The starting design is an 85-residue helical minibinder against a DUF1707 domain-containing protein from a Micromonosporaceae bacterium. Every structure and binding outcome here is computed rather than measured.

Target: MTSELAPRDHRISDAERGRAVEQLRGAIGVGRLTLEEFEQRIGSIYRAHTRADLEPLVADVVPSYARDVAELRVNSGSVKRVGRWAPPRRLVVNVGSGSVKLDLTQALLAHPELEVDLTLRSGSVKIVLPPGATADVDDVDDVEVRSGEVKSRAPSIPEPASFHVRVAGSVRSGSVKLRYQRRFWRWRW

Starting design: MGELARLLIDFIDNNVSDDYEEMKELYRALFENAEDHEELFAAAAQFFIDIADILSPEAEEAFDELIAKMNEYAEEYEREKRRNQ

Predicted complex (target, then binder):
């Protein structure tokens, strides 16, 4: 029994191997992995064929702050996640009233995809995407918009080497916007 | 330099809600009183950051066009500065 989930038996891509190598490189930088251990694991990564083969090679060096699931609850006001934060695989976002900004451009992207499960009663949610990222806001049957706008400026089809964001859930009133970073002169936002 | 300030002020007048009139007055004054290009660009950058989340959907395209146009001017300024070294 190699995996409990069918997707873990799928053949891995070169992009998945590259991400695993980068995770090991990060672990050397913070002292969680020696150079000798790195070299041994690199050989194993190149021999891996499925996610079940690959996952154990990096499981102990994935940053502890890169959780599987996290929740962000905003009753009112504004909340920002910017800079070198570590998005989970799945972020559950509940907004009663107010605004949320998730800036992914400098984030520590431990997972190839961010799932955002959104409940927005009133206000706005903005997601700033890293260059080349793709985002899907209408691919899931459960996205429900009663009064407001859900818009993404990014291509919706995932690319193998690129970060992907999938948004699902409901918006009662307000807006959800996914866009790339804006730049002017020396400034980005 | 007067042309750049006017471009920014025109955007304020046409695209930013009067609900934010105090902010609009502040930035009109900053743009009108800027003494050089770097001061104007710094004021413009702060303005763009402040309004990015309050613009109506109809103003978003105009906002991106303004940023693109201002970037053209900033690139020319930097090119001229390097040439005069």
């Amino acid at each position: 029994m190699t995996s409990e989930l069918a997707p873990r038996d799928h053949r891995i891509s070169d992009a998945e191997r590259g991400r695993a190598v980068e995770q090991l490189r990060g672990a050397i930088g913070v002292g969680r992995l020696t150079l000798e251990e790195f070299e041994q694991r690199i050989g194993s990564i190149y021999r891996a064929h499925t996610r079940a083969d690959l996952e154990p090679l990096v499981a102990d060096v994935v940053p502890s702050y890169a959780r599987d699931v996290a929740e962000l609850r905003v009753n009112s006001g504004s909340v920002k996640r910017v800079g070198r934060w570590a998005p989970p695989r799945r972020l559950v976002v509940n907004v009663g009233s107010g605004s949320v900004k998730l800036d992914l451009t400098q984030a520590l992207l431990a997972h190839p995809e961010l799932e955002v499960d959104l409940t927005l009663r009133s206000g706005s949610v903005k997601i700033v995407l890293p260059p080349g990222a793709t985002a899907d806001v209408d691919d899931v049957d459960d996205v429900e918009v009663r009064s407001g706008e859900v818009k993404s400026r990014a291509p919706s089809i995932p690319e193998p080497a690129s970060f992907h964001v999938r948004v699902a859930g409901s918006v009662r009133s307000g807006s959800v916007k996914l866009r790339y970073q804006r730049r002017f002169w020396r400034w980005r936002w | 330099m007067g042309e750049l300030a006017r471009l920014l002020i025109d955007f304020i007048d046409n695209n930013v809600s009067d609900d934010y009139e105090e902010m609009k007055e502040l930035y009109r004054a900053l743009f009108e009183n800027a003494e050089d290009h770097e001061e104007l660009f710094a004021a413009a950058a702060q303005f763009f950051i402040d309004i990015a989340d309050i613009l109506s959907p109809e103003a978003e395209e105009a906002f991106d066009e303004l940023i693109a146009k201002m970037n053209e001017y900033a690139e020319e300024y930097e090119r001229e500065k390097r040439r005069n070294q």

Binder helices 3 and 4 cradle the target's Phe184, Trp185, Trp187 and Trp189, while acidic binder residues pair with nearby lysines and arginines. Residues numbered above 100 are always the target's. Each trial alters the parent sequence, meaning the best design so far.

## Trial 1

Problem: The budget covers only variants that improve binding. Does p.Phe41Leu/p.Ala74Met qualify?

Solution: It doesn't; predicted binding drops sharply. In the parent sequence, Phe41 rests against target Phe184 and Trp185, and Ala74 against Trp185. The variant cannot be placed reliably; losing a ring or crowding the tryptophan may be responsible.

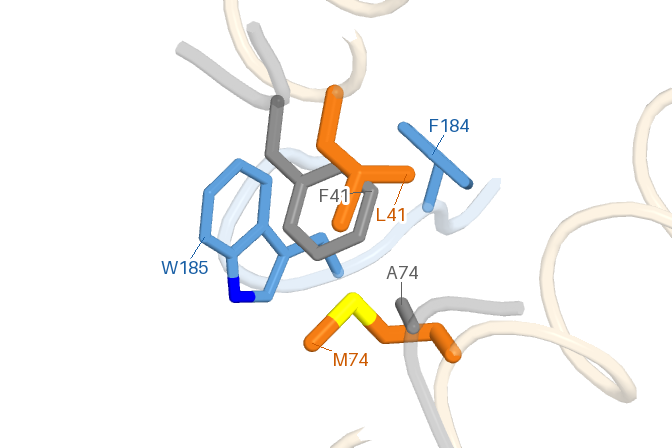
Replacements p.Phe41Leu/p.Ala74Met near target Phe184 and Trp185, with old side chains gray, new ones orange and target residues blue. In every panel, a dashed line is a polar contact in that particular model; the description keeps to bonds found in a majority of the models.

## Trial 2

Problem: What's the likely effect of p.Ala52Tyr/p.Asp53Tyr?

Solution: Likely a loss in predicted binding, with no dependable pose. The parent sequence holds target Lys126 through an Ala52 backbone hydrogen bond and an Asp53 salt bridge. Bulky, uncharged tyrosines probably suit this basic spot poorly.

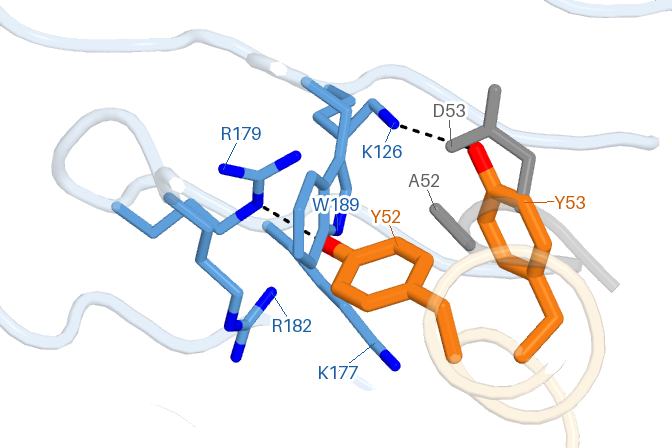
Replacements p.Ala52Tyr/p.Asp53Tyr near target Lys126, Arg179 and Trp189.

## Trial 3

Problem: Does p.Glu38Lys/p.Glu60Lys damage the interface?

Solution: Yes, binding is expected to suffer. Glu38 normally pairs with target Arg186, and Glu60 with Lys177 and Arg182. The new placement is uncertain, but reversing both charges plausibly turns attraction into repulsion.

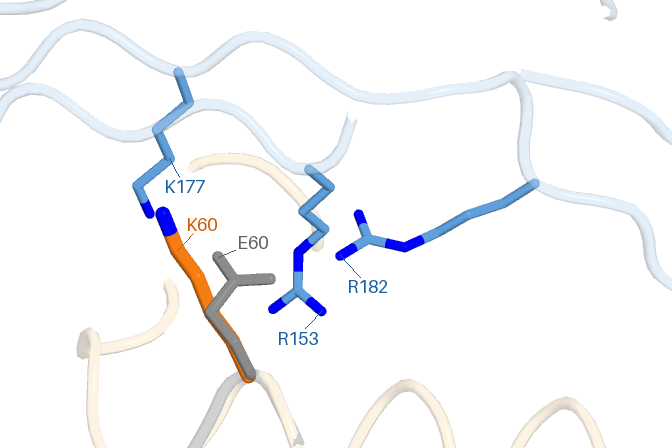
Replacement p.Glu60Lys, overlaid on the parent pose, near target Lys177 and Arg182.

## Trial 4

Problem: Tighter or looser binding after p.Ala52Gly/p.Asp53Gly/p.Glu78Tyr?

Solution: Much looser in the prediction, which settles on no pose. The replacements remove the side chains that bond to target Lys126 (Asp53) and Trp185 (Glu78). Consecutive glycines may also fray the end of helix 3.

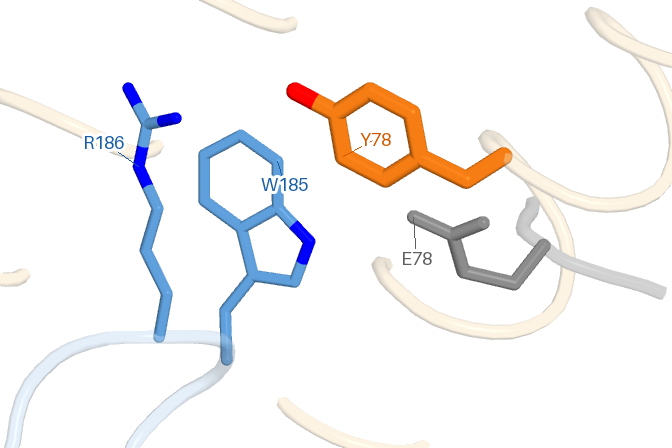
Replacement p.Glu78Tyr near target Trp185 and Arg186.

## Trial 5

Problem: Is the p.Phe48Leu/p.Asn71Ser variant going to bind worse?

Solution: Yes, far worse, as modelled. Phe48 lies against target Phe184 and Trp189, while Asn71 hydrogen-bonds to the backbone of Arg183 and Trp185. Smaller side chains may fall short of these partners, though no trustworthy pose confirms this.

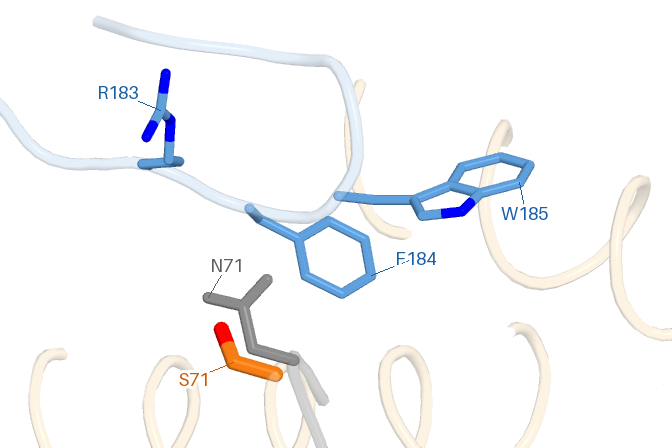
Replacement p.Asn71Ser near target Arg183, Phe184 and Trp185.

## Trial 6

Problem: Would p.Ala44Leu/p.Phe48Tyr/p.Ala52Lys count as affinity-maturing?

Solution: No, it greatly erodes predicted affinity and leaves the pose unresolved. Ala44 and Phe48 both meet target Phe184, where extra bulk or a hydroxyl may fit badly. Lys52 could also repel target Lys126.

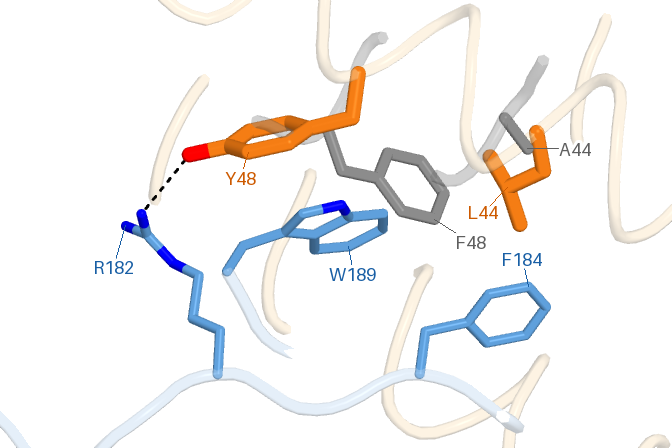
Replacements p.Ala44Leu/p.Phe48Tyr near target Phe184 and Trp189.

## Trial 7

Problem: Does p.Glu38Lys/p.Asp64Ala/p.Ile67Val qualify for a budget reserved for better binders?

Solution: It doesn't; computed binding goes down, without a reliable pose. The variant gives up acids facing target Arg186 (Glu38) and Arg153 and Arg182 (Asp64). Valine may also cover Trp189 less well than Ile67 does.

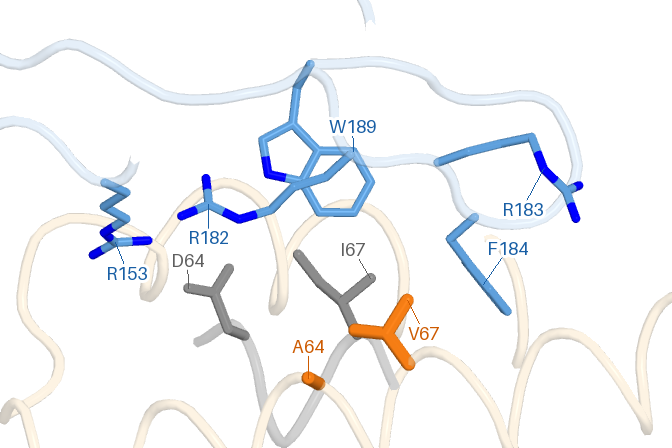
Replacements p.Asp64Ala/p.Ile67Val near target Arg153, Arg182 and Trp189.

## Trial 8

Problem: What's the likely effect of p.Ser56Glu/p.Pro57Glu?

Solution: Likely a gain in predicted binding. Loop residue Ser56 has no lasting target contact, whereas Glu56 forms salt bridges with Lys126, Arg179 and Arg182. Position 57 only grazes the target before and after, so Glu56 may matter more, though neither is tested alone. This variant becomes the parent sequence.

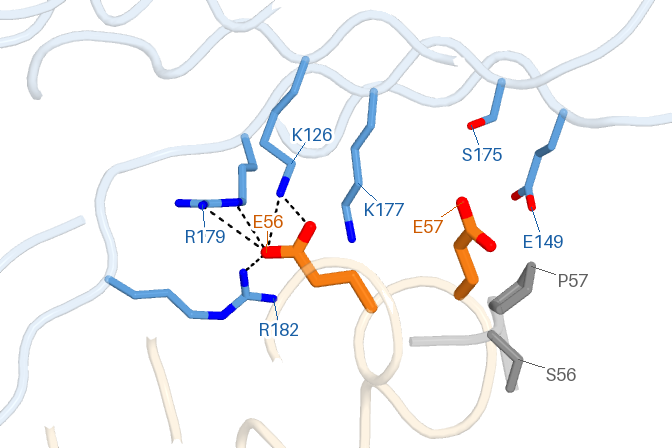
Replacements p.Ser56Glu/p.Pro57Glu near target Lys126, Ser175, Arg179 and Arg182.

## Trial 9

Problem: Does p.Ile49Met/p.Glu56Thr/p.Asn71Asp damage the interface?

Solution: Yes, modelled binding suffers. Met49 keeps the contacts with target Trp187 and Trp189, but Thr56 loses the glutamate's salt bridges. Asp71 trades a hydrogen bond to the Arg183 backbone for a salt bridge with that residue, apparently without making up the loss.

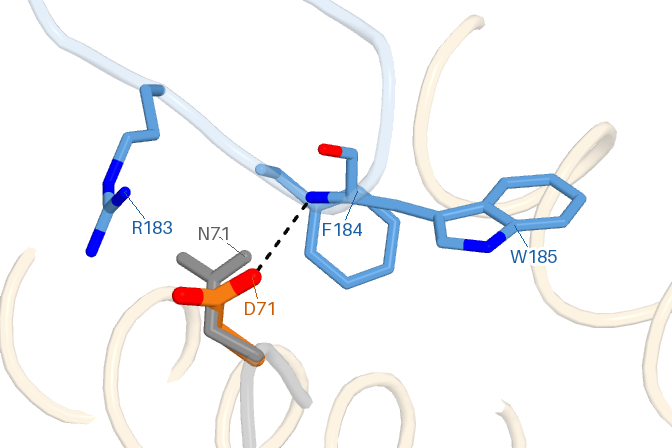
Replacement p.Asn71Asp near target Arg183, Phe184 and Trp185.

## Trial 10

Problem: Tighter or looser after p.Glu38Asp/p.Glu57Gln?

Solution: Much looser, by prediction. Asp38 still meets target Trp185 but loses the Arg186 salt bridge, perhaps through its shorter reach. Gln57 merely brushes Lys151, and binder Glu60 loses its bridge to Lys177. Weaker charge pairing is a plausible cause.

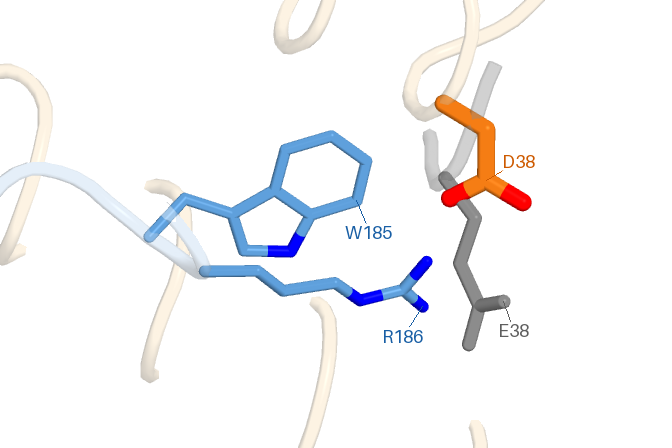
Replacement p.Glu38Asp near target Trp185 and Arg186.

## Trial 11

Problem: Will the p.Ala44Pro/p.Glu60Gln variant bind worse?

Solution: Yes, it is predicted to. Pro44 largely loses contact with target Phe184 and may distort helix 3. Gln60 touches Arg153 and hydrogen-bonds to Arg182 but forfeits the glutamate's salt bridges. Elsewhere, binder Glu57 gains a bridge to Arg153 while Glu78 loses one to Arg186.

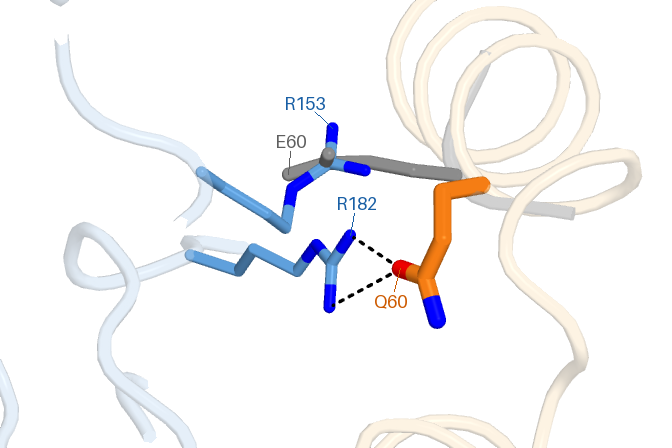
Replacement p.Glu60Gln near target Arg153 and Arg182, with the old binder overlaid on the new pose.

## Trial 12

Problem: Would p.Glu56Asp/p.Asp64Pro/p.Glu78Lys mature affinity?

Solution: No, expected affinity erodes severely, and no firm pose emerges. All three original acids form salt bridges with the target. Asp56 has less reach, Pro64 may kink helix 4, and Lys78 could repel Arg186.

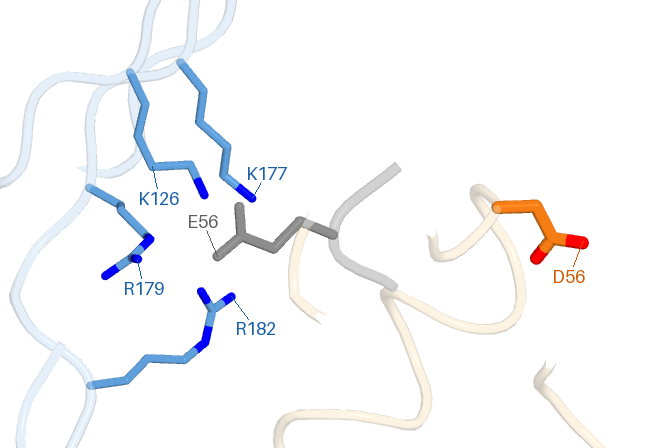
Replacement p.Glu56Asp, overlaid on the parent pose, near target Lys126, Arg179 and Arg182.

## Trial 13

Problem: With funds only for improved binders, does p.Ala52Val/p.Met70Ile qualify?

Solution: It doesn't; predicted binding falls steeply. Ala52 skims target Trp189, and Met70 leans on Phe184. With the variant's placement uncertain, contacts offer no explanation, though β-branched side chains may fit these helical sites poorly.

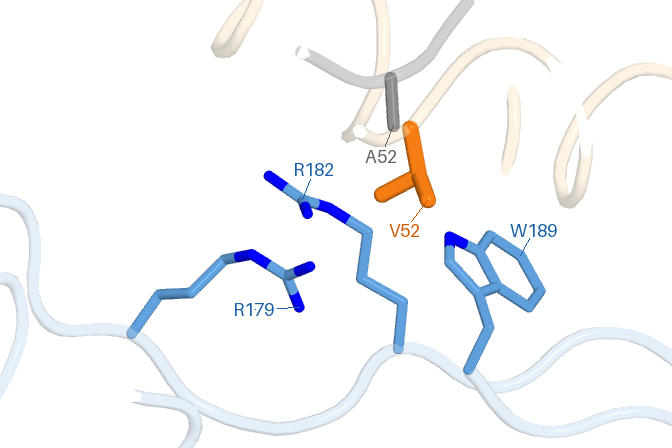
Replacement p.Ala52Val near target Arg179, Arg182 and Trp189.

## Trial 14

Problem: What's the likely effect of p.Ile49Tyr/p.Ala52Phe/p.Met70Trp?

Solution: Likely a large loss in modelled binding, with no convincing pose. Ile49 already sits against target Trp187 and Trp189, Ala52 beside Trp189, and Met70 against Phe184. Three added aromatics probably overcrowd this surface.

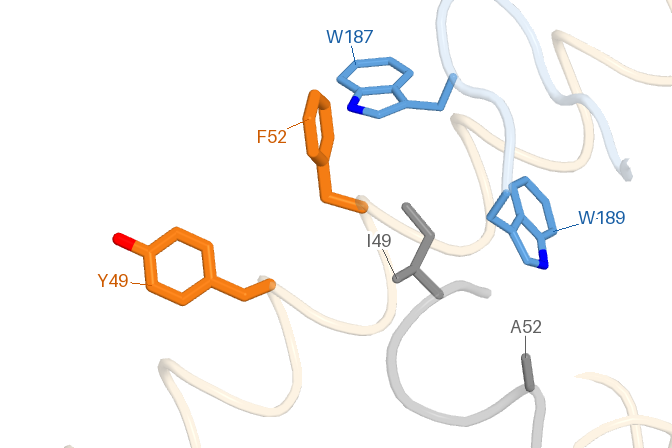
Replacements p.Ile49Tyr/p.Ala52Phe, overlaid on the parent pose, near target Trp187 and Trp189.

## Trial 15

Problem: Does p.Ile67Tyr/p.Met70Leu harm the interface?

Solution: Yes, predicted binding suffers badly. Ile67 and Met70 nestle against target Trp189 and Phe184, respectively. The variant has no reliable placement, suggesting that shape matters here as well as hydrophobicity.

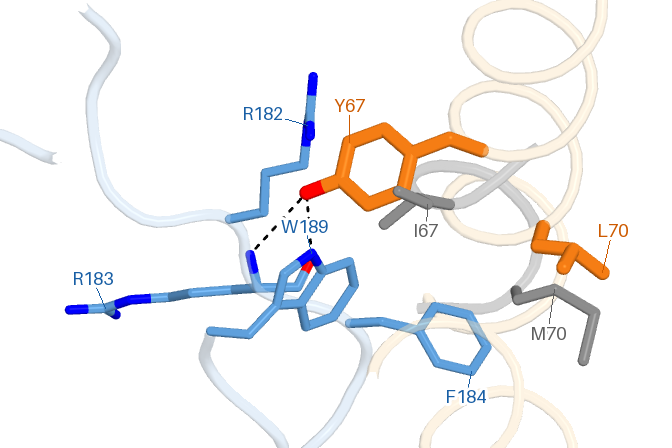
Replacements p.Ile67Tyr/p.Met70Leu near target Phe184 and Trp189.

## Trial 16

Problem: Tighter or looser after p.Ala42Glu/p.Ala52Asp?

Solution: Tighter, as computed. Where Ala52 only skims target Trp189, Asp52 presses against it, hydrogen-bonds to it and forms salt bridges with Lys126, Arg179 and Arg182. A short acid seems well matched to this basic cluster. Position 42 shifts from Trp187 to Trp185 and may also contribute. Both replacements enter the parent sequence.

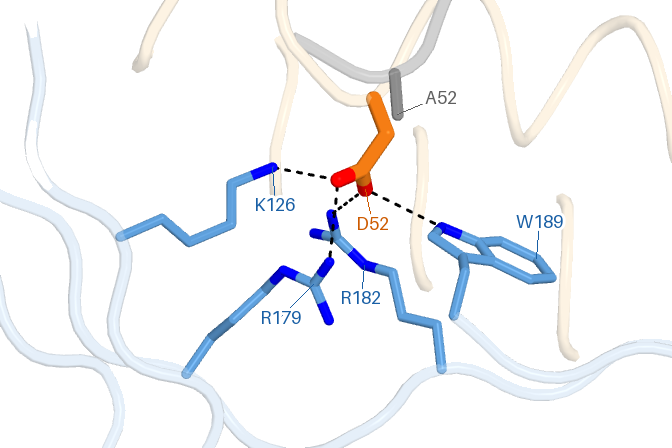
Replacement p.Ala52Asp near target Lys126, Arg179, Arg182 and Trp189.

## Trial 17

Problem: Is p.Glu60Gln/p.Asn71Val going to make binding worse?

Solution: Yes, worse in the prediction. Gln60 exchanges salt bridges with target Lys177 and Arg182 for a hydrogen bond to Arg182. Val71 still touches Phe184, but its nonpolar side chain cannot keep asparagine's hydrogen bonds to the target backbone. Either loss could matter.

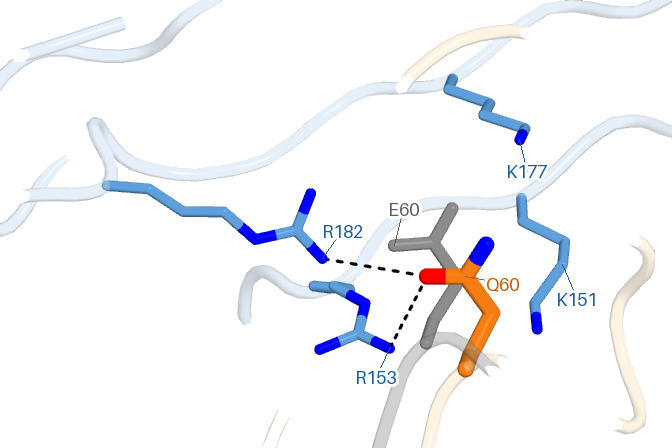
Replacement p.Glu60Gln near target Lys177 and Arg182.

## Trial 18

Problem: Would p.Met23Leu/p.Ala45Gly/p.Glu61Asp be considered affinity-maturing?

Solution: Yes, it matures predicted affinity. Asp61 forms a salt bridge with target Arg153, which Glu61 hardly contacts. That may outweigh Gly45's lighter touch on Phe184 and Trp187 and the loss of binder Glu38's bridge to Arg186. Position 23 has no steady target contact either way. All three replacements are kept, their separate effects unknown.

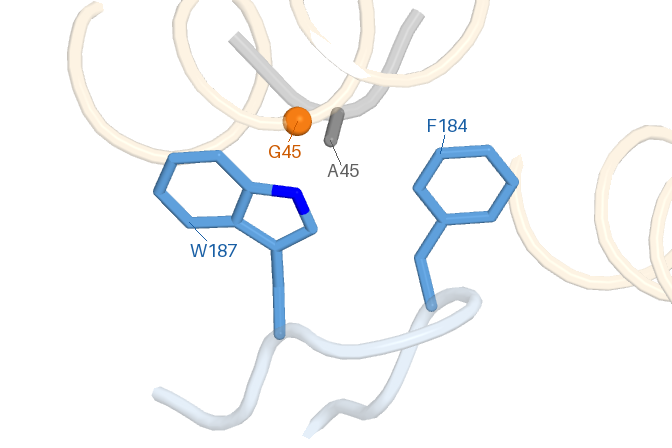
Replacement p.Ala45Gly near target Phe184 and Trp187.

## What the predictions favor

The best design combines trials 8, 16 and 18 and is predicted to bind far better than the start, with a confidently modelled interface.

Final design: MGELARLLIDFIDNNVSDDYEELKELYRALFENAEDHEELFEAAGQFFIDIDDILEEEAEDAFDELIAKMNEYAEEYEREKRRNQ

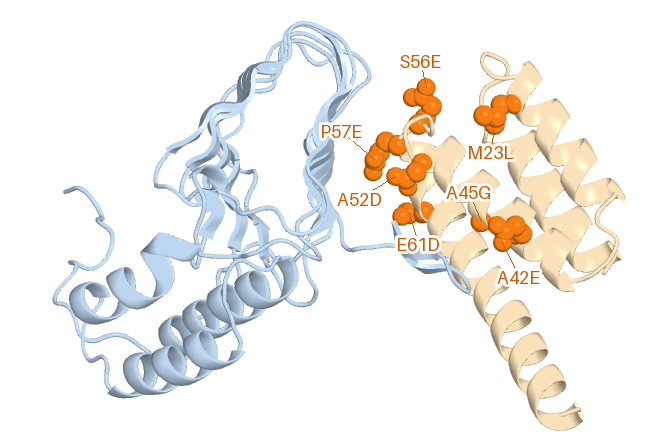
The final complex, with the target pale blue, the binder pale orange and side chains that differ from the start as orange spheres.

The predictions favor a closely fitted hydrophobic surface around the target's aromatic residues: phenylalanines at binder positions 41, 48 and 63, isoleucines at 49 and 67, methionine at 70, and small alanines at 44 and 74. Asn71 anchors the target backbone, while Glu38 and Glu78 contact Trp185.

They also favor acids facing the target's basic patch. Asp52 and Asp53 engage Lys126, with Asp52 also reaching Arg179 and Arg182. Glu57, Glu60, Asp61 and Asp64 between them cover Lys151, Arg153, Lys177 and Arg182. Glu56 remains, although its salt bridges are absent from the final model.

Variants that neutralize or reverse these acids, enlarge or reshape the core residues, or put proline inside a helix fare worse. Because every trial combines replacements, each position's preference remains an inference.